# Nanobody variants against an Actinomycetes endonuclease domain-containing protein

Target, an endonuclease domain-containing protein from Actinomycetes (possibly a single domain): MGRVDMLVGSRLVIEVDSVAHHTDASAYSNDRRRDLELVSRGYLVVRITWHQVMYDWERVEQHILEIVGAGDHLGRVRAA

Starting nanobody, numbered sequentially along the chain: QVQLVESGGGLVQAGGSLRLSCAASGYTSSIWIMGWFRQAPGKEREGVAAMTTAGGETLYADSVKGRFTISRDKGKNTVYLQMDSLKPEDTATYYCAAFTATIIDGRNRHWGQGTQVTVSS

Here is the predicted structure of the unmutated complex.
Amino acid sequence: MGRVDMLVGSRLVIEVDSVAHHTDASAYSNDRRRDLELVSRGYLVVRITWHQVMYDWERVEQHILEIVGAGDHLGRVRAA
Amino acid sequence: QVQLVESGGGLVQAGGSLRLSCAASGYTSSIWIMGWFRQAPGKEREGVAAMTTAGGETLYADSVKGRFTISRDKGKNTVYLQMDSLKPEDTATYYCAAFTATIIDGRNRHWGQGTQVTVSS
Repeated sequence: MGRVDMLVGSRLVIEVDSVAHHTDASAYSNDRRRDLELVSRGYLVVRITWHQVMYDWERVEQHILEIVGAGDHLGRVRAA
Repeated sequence: QVQLVESGGGLVQAGGSLRLSCAASGYTSSIWIMGWFRQAPGKEREGVAAMTTAGGETLYADSVKGRFTISRDKGKNTVYLQMDSLKPEDTATYYCAAFTATIIDGRNRHWGQGTQVTVSS
């Protein structure tokens, strides 16, 4: 598994959209391929936008708290 | 506990520059984004600039692109905001923010106390 933006617990990966994905089709495709690789190994992947970081974090925070409160950030993953 | 301490604010003439600093301390290992927000009187707090700690990817509000630069000291959990070509509309209290993967004090976004930037014409 390559580098991730943040791993919460053993299973929850949080990624922010790459800055280039709006202007570079390669970057967009690379993000989607990375998501598939992570999910195929059992990770729960949450991809958030920079707009959410800058302007809508309260809603994002509530959803992360719900995932953690349910224990869904814990679980087994498979090595790459 | 995560503590954020801003410094570098002040009064500056339009066209001038300031550099803000924010030092994070306490339980900093789960910080994955640091950024700057600002709030002018009578307005809502708005995002200015942010960066990821792992990859160093950055984003800027449209109103500051080309004038402001966010950066960080590797290993010191200090983030900077270089503000050039300042305009009166940049006048605001600037807040450092740290985003954590773990819940600390019941939240995963943390604020500093703010530092005032005043740009006179």

Every structure and binding outcome here is computed, and none is measured.

## Variant 1: W32R, T52Y, E57Y, R109G

The binder changes W to R at position 32, T to Y at 52, E to Y at 57 and R to G at 109. On the target, W32 covers D5, M6, I14 and V16, T52 touches W50, E57 hydrogen-bonds to the V19 backbone, and R109 lies against W57 while forming a salt bridge with E58.

Predicted affinity falls sharply from the starting design, which remains the reference. No reliable binding mode emerges. With contacts disturbed in all three CDR loops, no single mutation can be blamed.

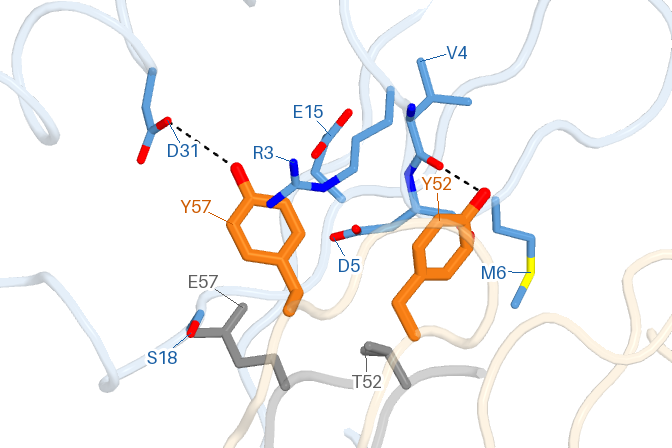
Binder mutations E57Y and T52Y near target R3, D5 and S18, with old side chains gray, new ones orange and target residues blue. Only one of the repeated predictions is pictured each time, with dashes for its possible hydrogen bonds; the discussion ignores those that don't recur across predictions.

## Variant 2: N108K

The only mutation is N to K at position 108, in CDR3. N108 rests against target W57 and hydrogen-bonds to it, while its backbone bonds to target E61.

Predicted binding is greatly reduced, and the nanobody has no convincing placement. Although the target's acidic E61 is close, a long, charged lysine probably fits poorly beside its W57 and I64.

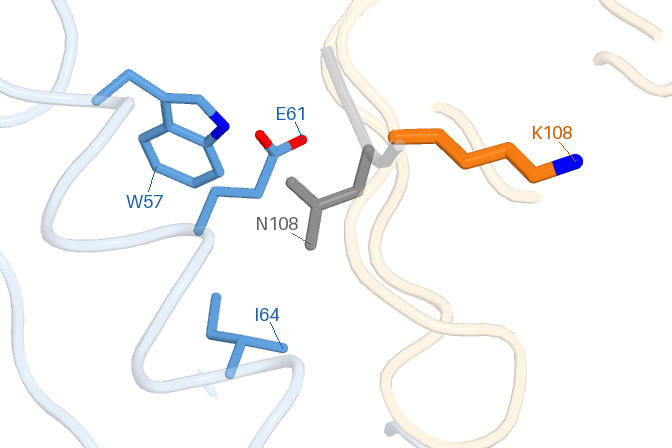
N108K laid onto the earlier design's pose, with target W57, E61 and I64.

## Variant 3: I31K, T52L, R109Q

This variant combines I to K at position 31, T to L at 52 and R to Q at 109. I31 has no consistent partner, T52 meets target W50, and R109 pairs with target E58.

It is predicted to bind far more weakly, in an uncertain orientation. Neutral glutamine cannot form the salt bridge, which is one possible cause.

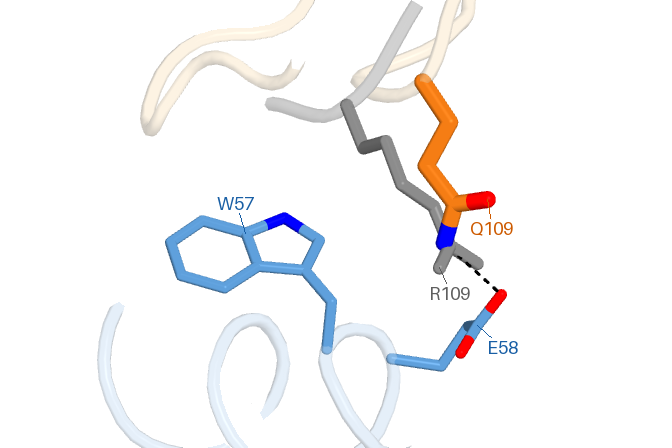
R109Q beside target W57 and E58.

## Variant 4: I31S

CDR1 changes I to S at position 31, where the isoleucine makes no lasting contact with the target.

Predicted affinity rises, and this variant becomes the reference. S31 hydrogen-bonds to the backbone of target V4, and binder R107 now touches target E61. The small hydroxyl side chain may help settle the loop in this design, though the contacts do not show that the new bond is the cause.

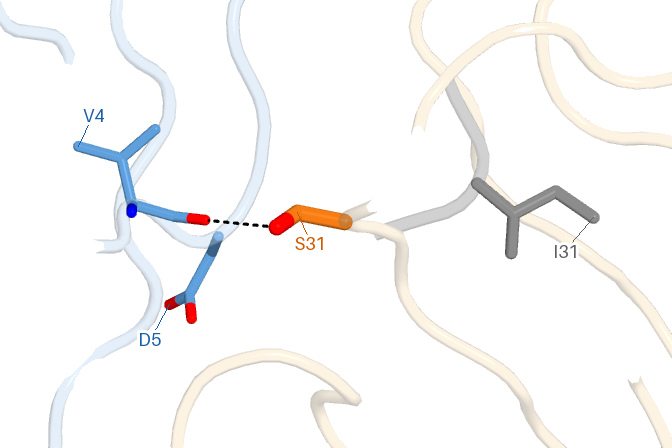
I31S near target V4 and D5, with the old binder laid onto the new pose.

## Variant 5: T52S, A54P, F99R, N108L

The mutations are T to S at position 52, A to P at 54, F to R at 99 and N to L at 108. On the target, T52 touches D5 and W50, A54 grazes R3 through D5, F99 sits against V53 and W57, and N108 bonds to W57.

Predicted binding drops steeply, and the complex cannot be placed with confidence. Putting arginine on the nonpolar patch under F99 is a plausible cost, but it is not tested alone.

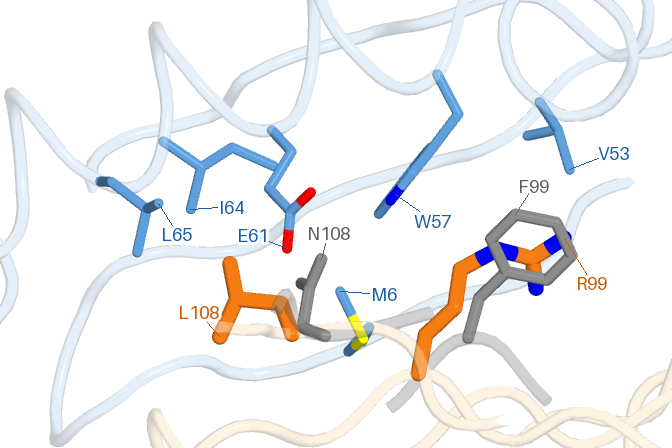
N108L and F99R among target M6, V53, W57 and I64.

## Variant 6: T52Y, A101P, G106R

Here the binder changes T to Y at position 52, A to P at 101 and G to R at 106. T52 contacts target D5 and W50, A101 meets target V8, and G106 only brushes target E61 and L65.

Much weaker binding is predicted, with no dependable structure for the complex. Tyrosine may crowd the space beside target W50, or proline may distort CDR3.

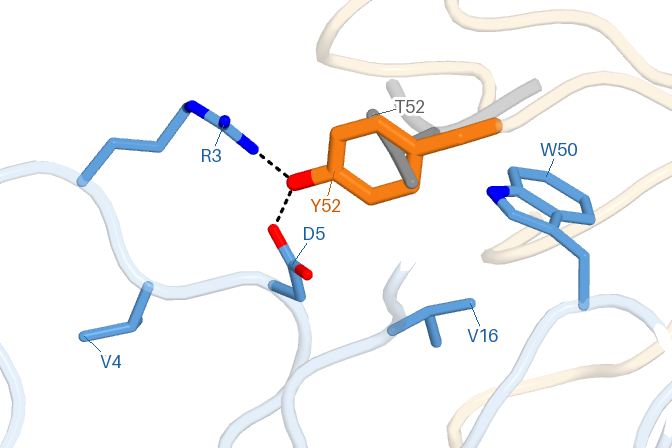
T52Y near target V4, D5, V16 and W50.

## Variant 7: E57D, T100S, G106N, N108L

This set is E to D at position 57, T to S at 100, G to N at 106 and N to L at 108. In the reference, E57 skims target V16 through S18 and W50, T100 skims target M6, and G106 skims target E61 and L65. N108 bonds to target W57.

Predicted binding is improved, and all four mutations carry forward into the new reference. L108 nestles among target M6, I64 and L65, keeping the backbone bond to E61. D57 hydrogen-bonds to the target's V19 backbone, N106 reaches its L65, and S100 stays peripheral. Leucine plausibly suits that hydrophobic pocket, although the credit cannot be divided.

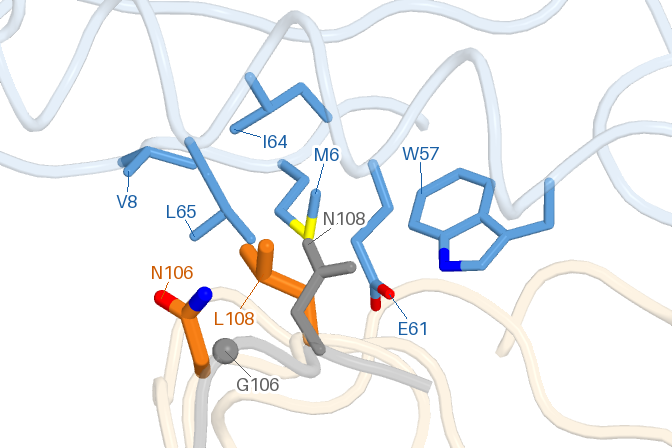
N108L and G106N with target M6, E61, I64 and L65.

## Variant 8: D57I, L59F, I103V, L108D

The binder changes D to I at position 57, L to F at 59, I to V at 103 and L to D at 108. On the target, D57 bonds to V19, L59 touches W50, I103 covers L65 and V68, and L108 fills the pocket at M6, I64 and L65.

Predicted affinity falls, and the pose shifts. F59 adds contact with target M54, but I57 loses the hydrogen bond and the shorter V103 loses steady contact. D108 gives up the hydrophobic contacts and brings negative charge close to target E61, which probably repels it.

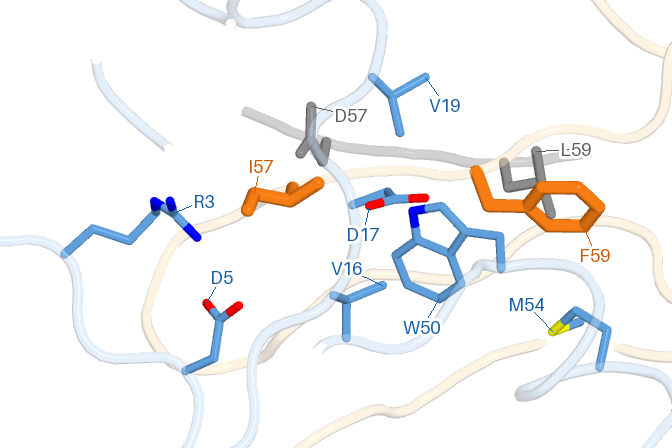
D57I and L59F near target R3, V19, W50 and M54.

## Variant 9: D57Y, S100G, A101L, R107Q

The mutations are D to Y at position 57, S to G at 100, A to L at 101 and R to Q at 107. On the target, D57 bonds to V19, S100 grazes M6, A101 touches V8, and R107 forms a salt bridge with E61.

The variant is predicted to bind much more weakly. Y57 leans on target W50 without the V19 bond, L101 finds no stable partner, and Q107 loses the charge pair. Binder I103 and L108 also leave target L65, suggesting that CDR3 sits less snugly.

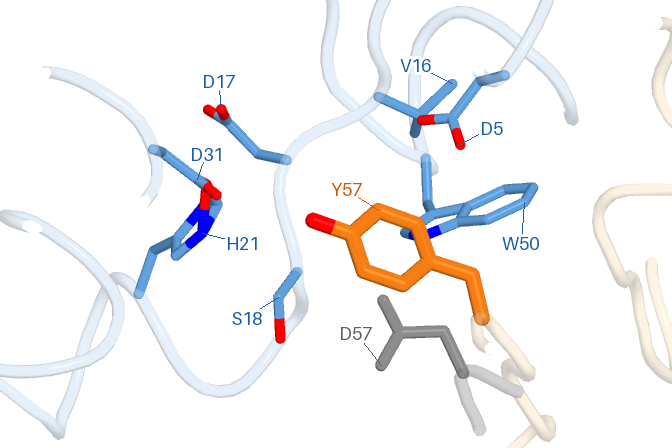
D57Y near target V16, S18 and W50.

## Variant 10: I33V, T52H, R107Y

This variant has I to V at position 33, T to H at 52 and R to Y at 107. I33 spans target W50 and V53, T52 touches target W50, and R107 pairs with target E61.

Predicted binding is strongly reduced. H52 gains hydrogen bonds to target R3 and D5, but V33 no longer reaches target V53, Y107 cannot keep the salt bridge, and L108 loses target L65. The added polar bonds apparently do not repay these losses.

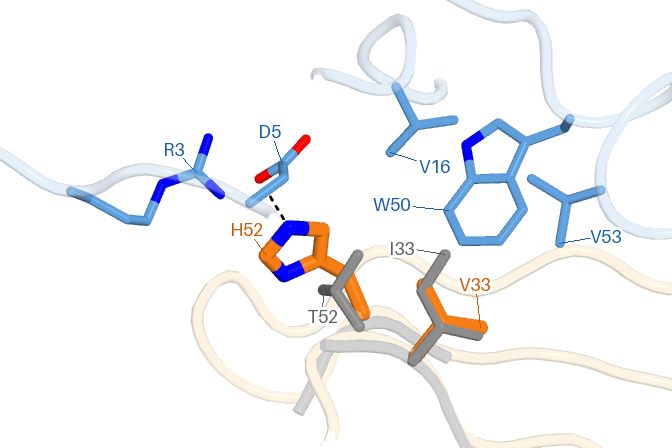
T52H and I33V with target R3, D5, W50 and V53.

## Variant 11: S31I, T52I, G55E

The binder changes S to I at position 31, T to I at 52 and G to E at 55. In the current reference, neither S31 nor G55 holds a steady contact, and T52 touches target W50.

Tighter binding is predicted, making this the reference. I52 bridges target V4, V16 and W50, E55 lies against target V4, and the backbone of binder G47 bonds to target Y55. The restored I31 has no regular partner, so serine there is dispensable in this setting. Isoleucine at 52 keeps threonine's branched shape while adding nonpolar surface, a likely but unisolated contribution.

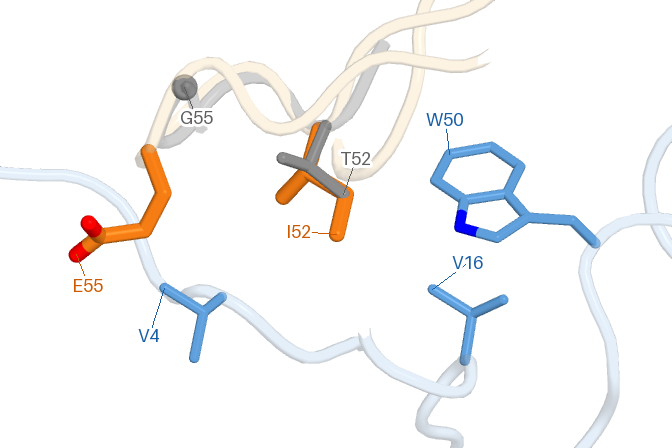
T52I and G55E beside target V4, V16 and W50.

## Variant 12: I33L, A50M, D57Y, L108Y

The mutations are I to L at position 33, A to M at 50, D to Y at 57 and L to Y at 108. On the target, I33 touches W50 and V53, A50 touches W50 and M54, D57 bonds to V19, and L108 occupies the pocket by I64.

Predicted affinity falls a long way. Y108 keeps leucine's partners, but L33 loses target V53, M50 loses target M54, and Y57 loses the V19 bond. Binder W32 also gives up several contacts, so the added bulk may unseat neighboring loops.

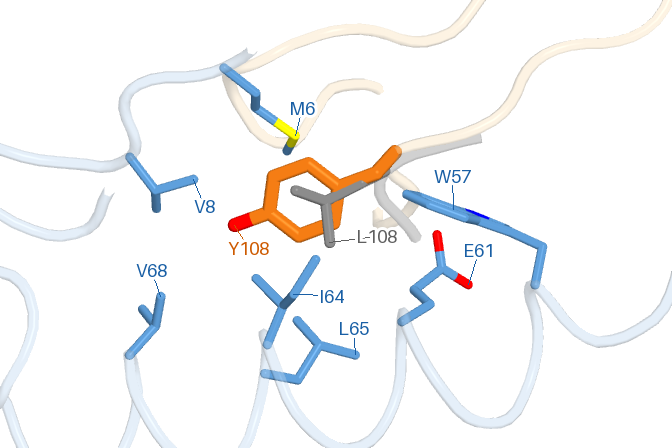
L108Y among target M6, E61, I64 and L65.

## Variant 13: W32R, E55I, I103L

This set is W to R at position 32, E to I at 55 and I to L at 103. W32 bonds to the target's V4 backbone and spreads over its V4 through M6, I14 through V16, and W57. E55 touches target V4, and I103 covers target L65 and V68.

Far weaker binding is predicted. L103 keeps the same partners, but I55 disengages and R32 retains only target D5 and M6. Arginine probably cannot replace a broad ring on this largely nonpolar surface.

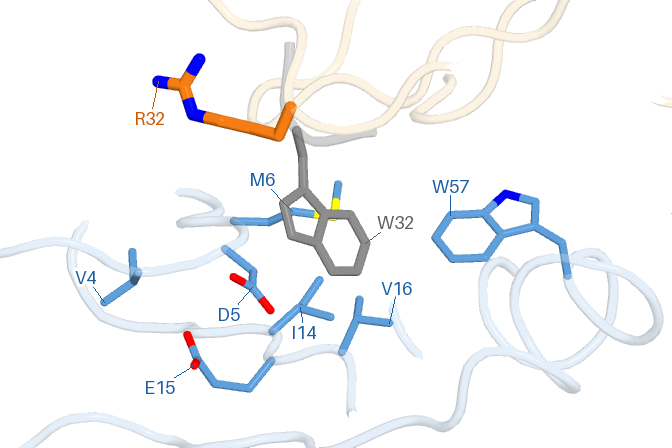
W32R with target V4, D5, M6, I14 and V16.

## Variant 14: W32Y, I52D, N106G, R109M

The binder changes W to Y at position 32, I to D at 52, N to G at 106 and R to M at 109. On the target, W32 covers the patch around M6, I52 spans V4, V16 and W50, N106 touches L65, and R109 pairs with E58.

Predicted binding is greatly reduced, and the nanobody moves. Y32 keeps only target M6, D52 keeps only target V4, and G106 hardly reaches target L65. M109 stays against target W57 without the salt bridge. These losses probably add up.

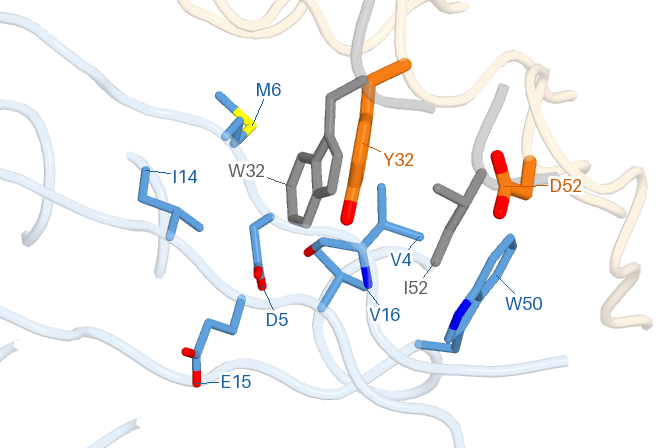
W32Y and I52D near target V4, M6, V16 and W50.

## Variant 15: W32Y

Here W to Y at position 32 stands alone, replacing the ring that bonds to the target's V4 backbone and reaches its I14, V16 and W57.

Predicted affinity drops sharply. Y32 touches only target V4 through M6 and loses the hydrogen bond, while binder D57 loses its bond to target V19. Aromatic character alone seems insufficient: tryptophan's larger ring and its NH donor probably both matter.

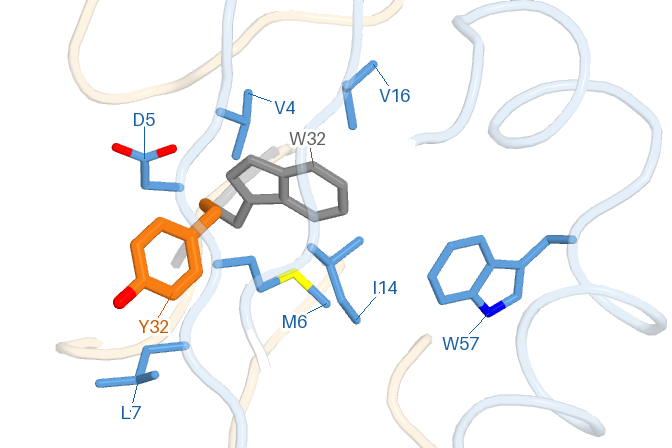
W32Y with target V4, M6, I14, V16 and W57.

## Variant 16: E55T, D57N, R109S

The mutations are E to T at position 55, D to N at 57 and R to S at 109. On the target, E55 touches V4, D57 bonds to V19, and R109 engages W57 and E58.

This variant is predicted to bind far more weakly. T55 only grazes target R3 and D5, N57 has no lasting contact, and S109 keeps just its backbone bond to target E61. Binder R45 picks up a salt bridge with target E58, apparently without compensating for the lost side-chain contacts.

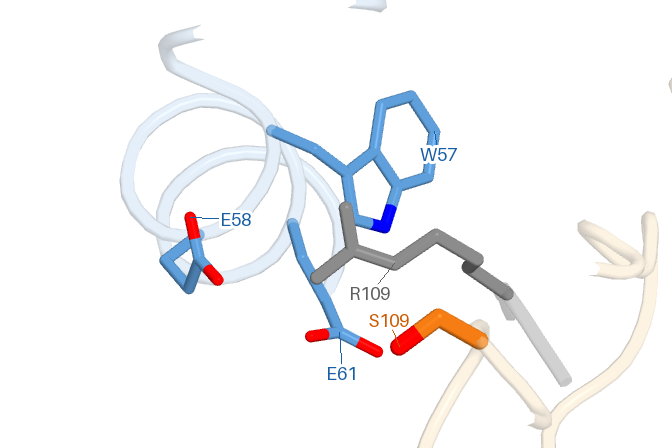
R109S beside target W57, E58 and E61.

## What the predictions favor

The best design overall is variant 11, with a confidently modelled interface and predicted binding far better than the start. It carries I52, E55, D57, S100, N106 and L108, with position 31 back at isoleucine.

Final sequence: QVQLVESGGGLVQAGGSLRLSCAASGYTSSIWIMGWFRQAPGKEREGVAAMITAEGDTLYADSVKGRFTISRDKGKNTVYLQMDSLKPEDTATYYCAAFSATIIDNRLRHWGQGTQVTVSS

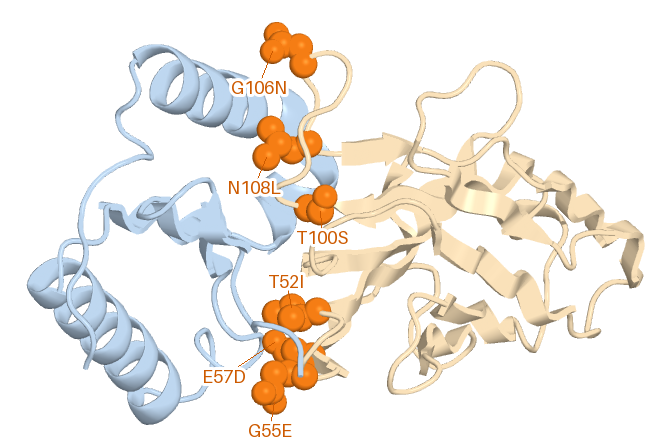
The final complex, with the target pale blue, the binder pale orange and side chains that differ from the start as orange spheres.

The predictions favor broad hydrophobic contact edged by polar anchors. The clearest preference is tryptophan at binder position 32, over target M6, I14 and V16. Binder I33, A50, I52 and L59 surround target W50, F99 covers target V53 and W57, and I103 and L108 meet the helix bearing target L65. Medium-sized aliphatic side chains appear to suit 52 and 108.

At the edges, the models favor aspartate at binder position 57 for the target's V19 backbone and arginine at 109 for its E58, though both preferences come from combined mutations.

Avoid tyrosine at 32 and lysine at 108, each of which greatly reduces predicted binding on its own. With less certainty, avoid aspartate at 108, arginine at 32 or 99, bulky rings at 52 or 57, and loss of the positive charge at 107 or 109.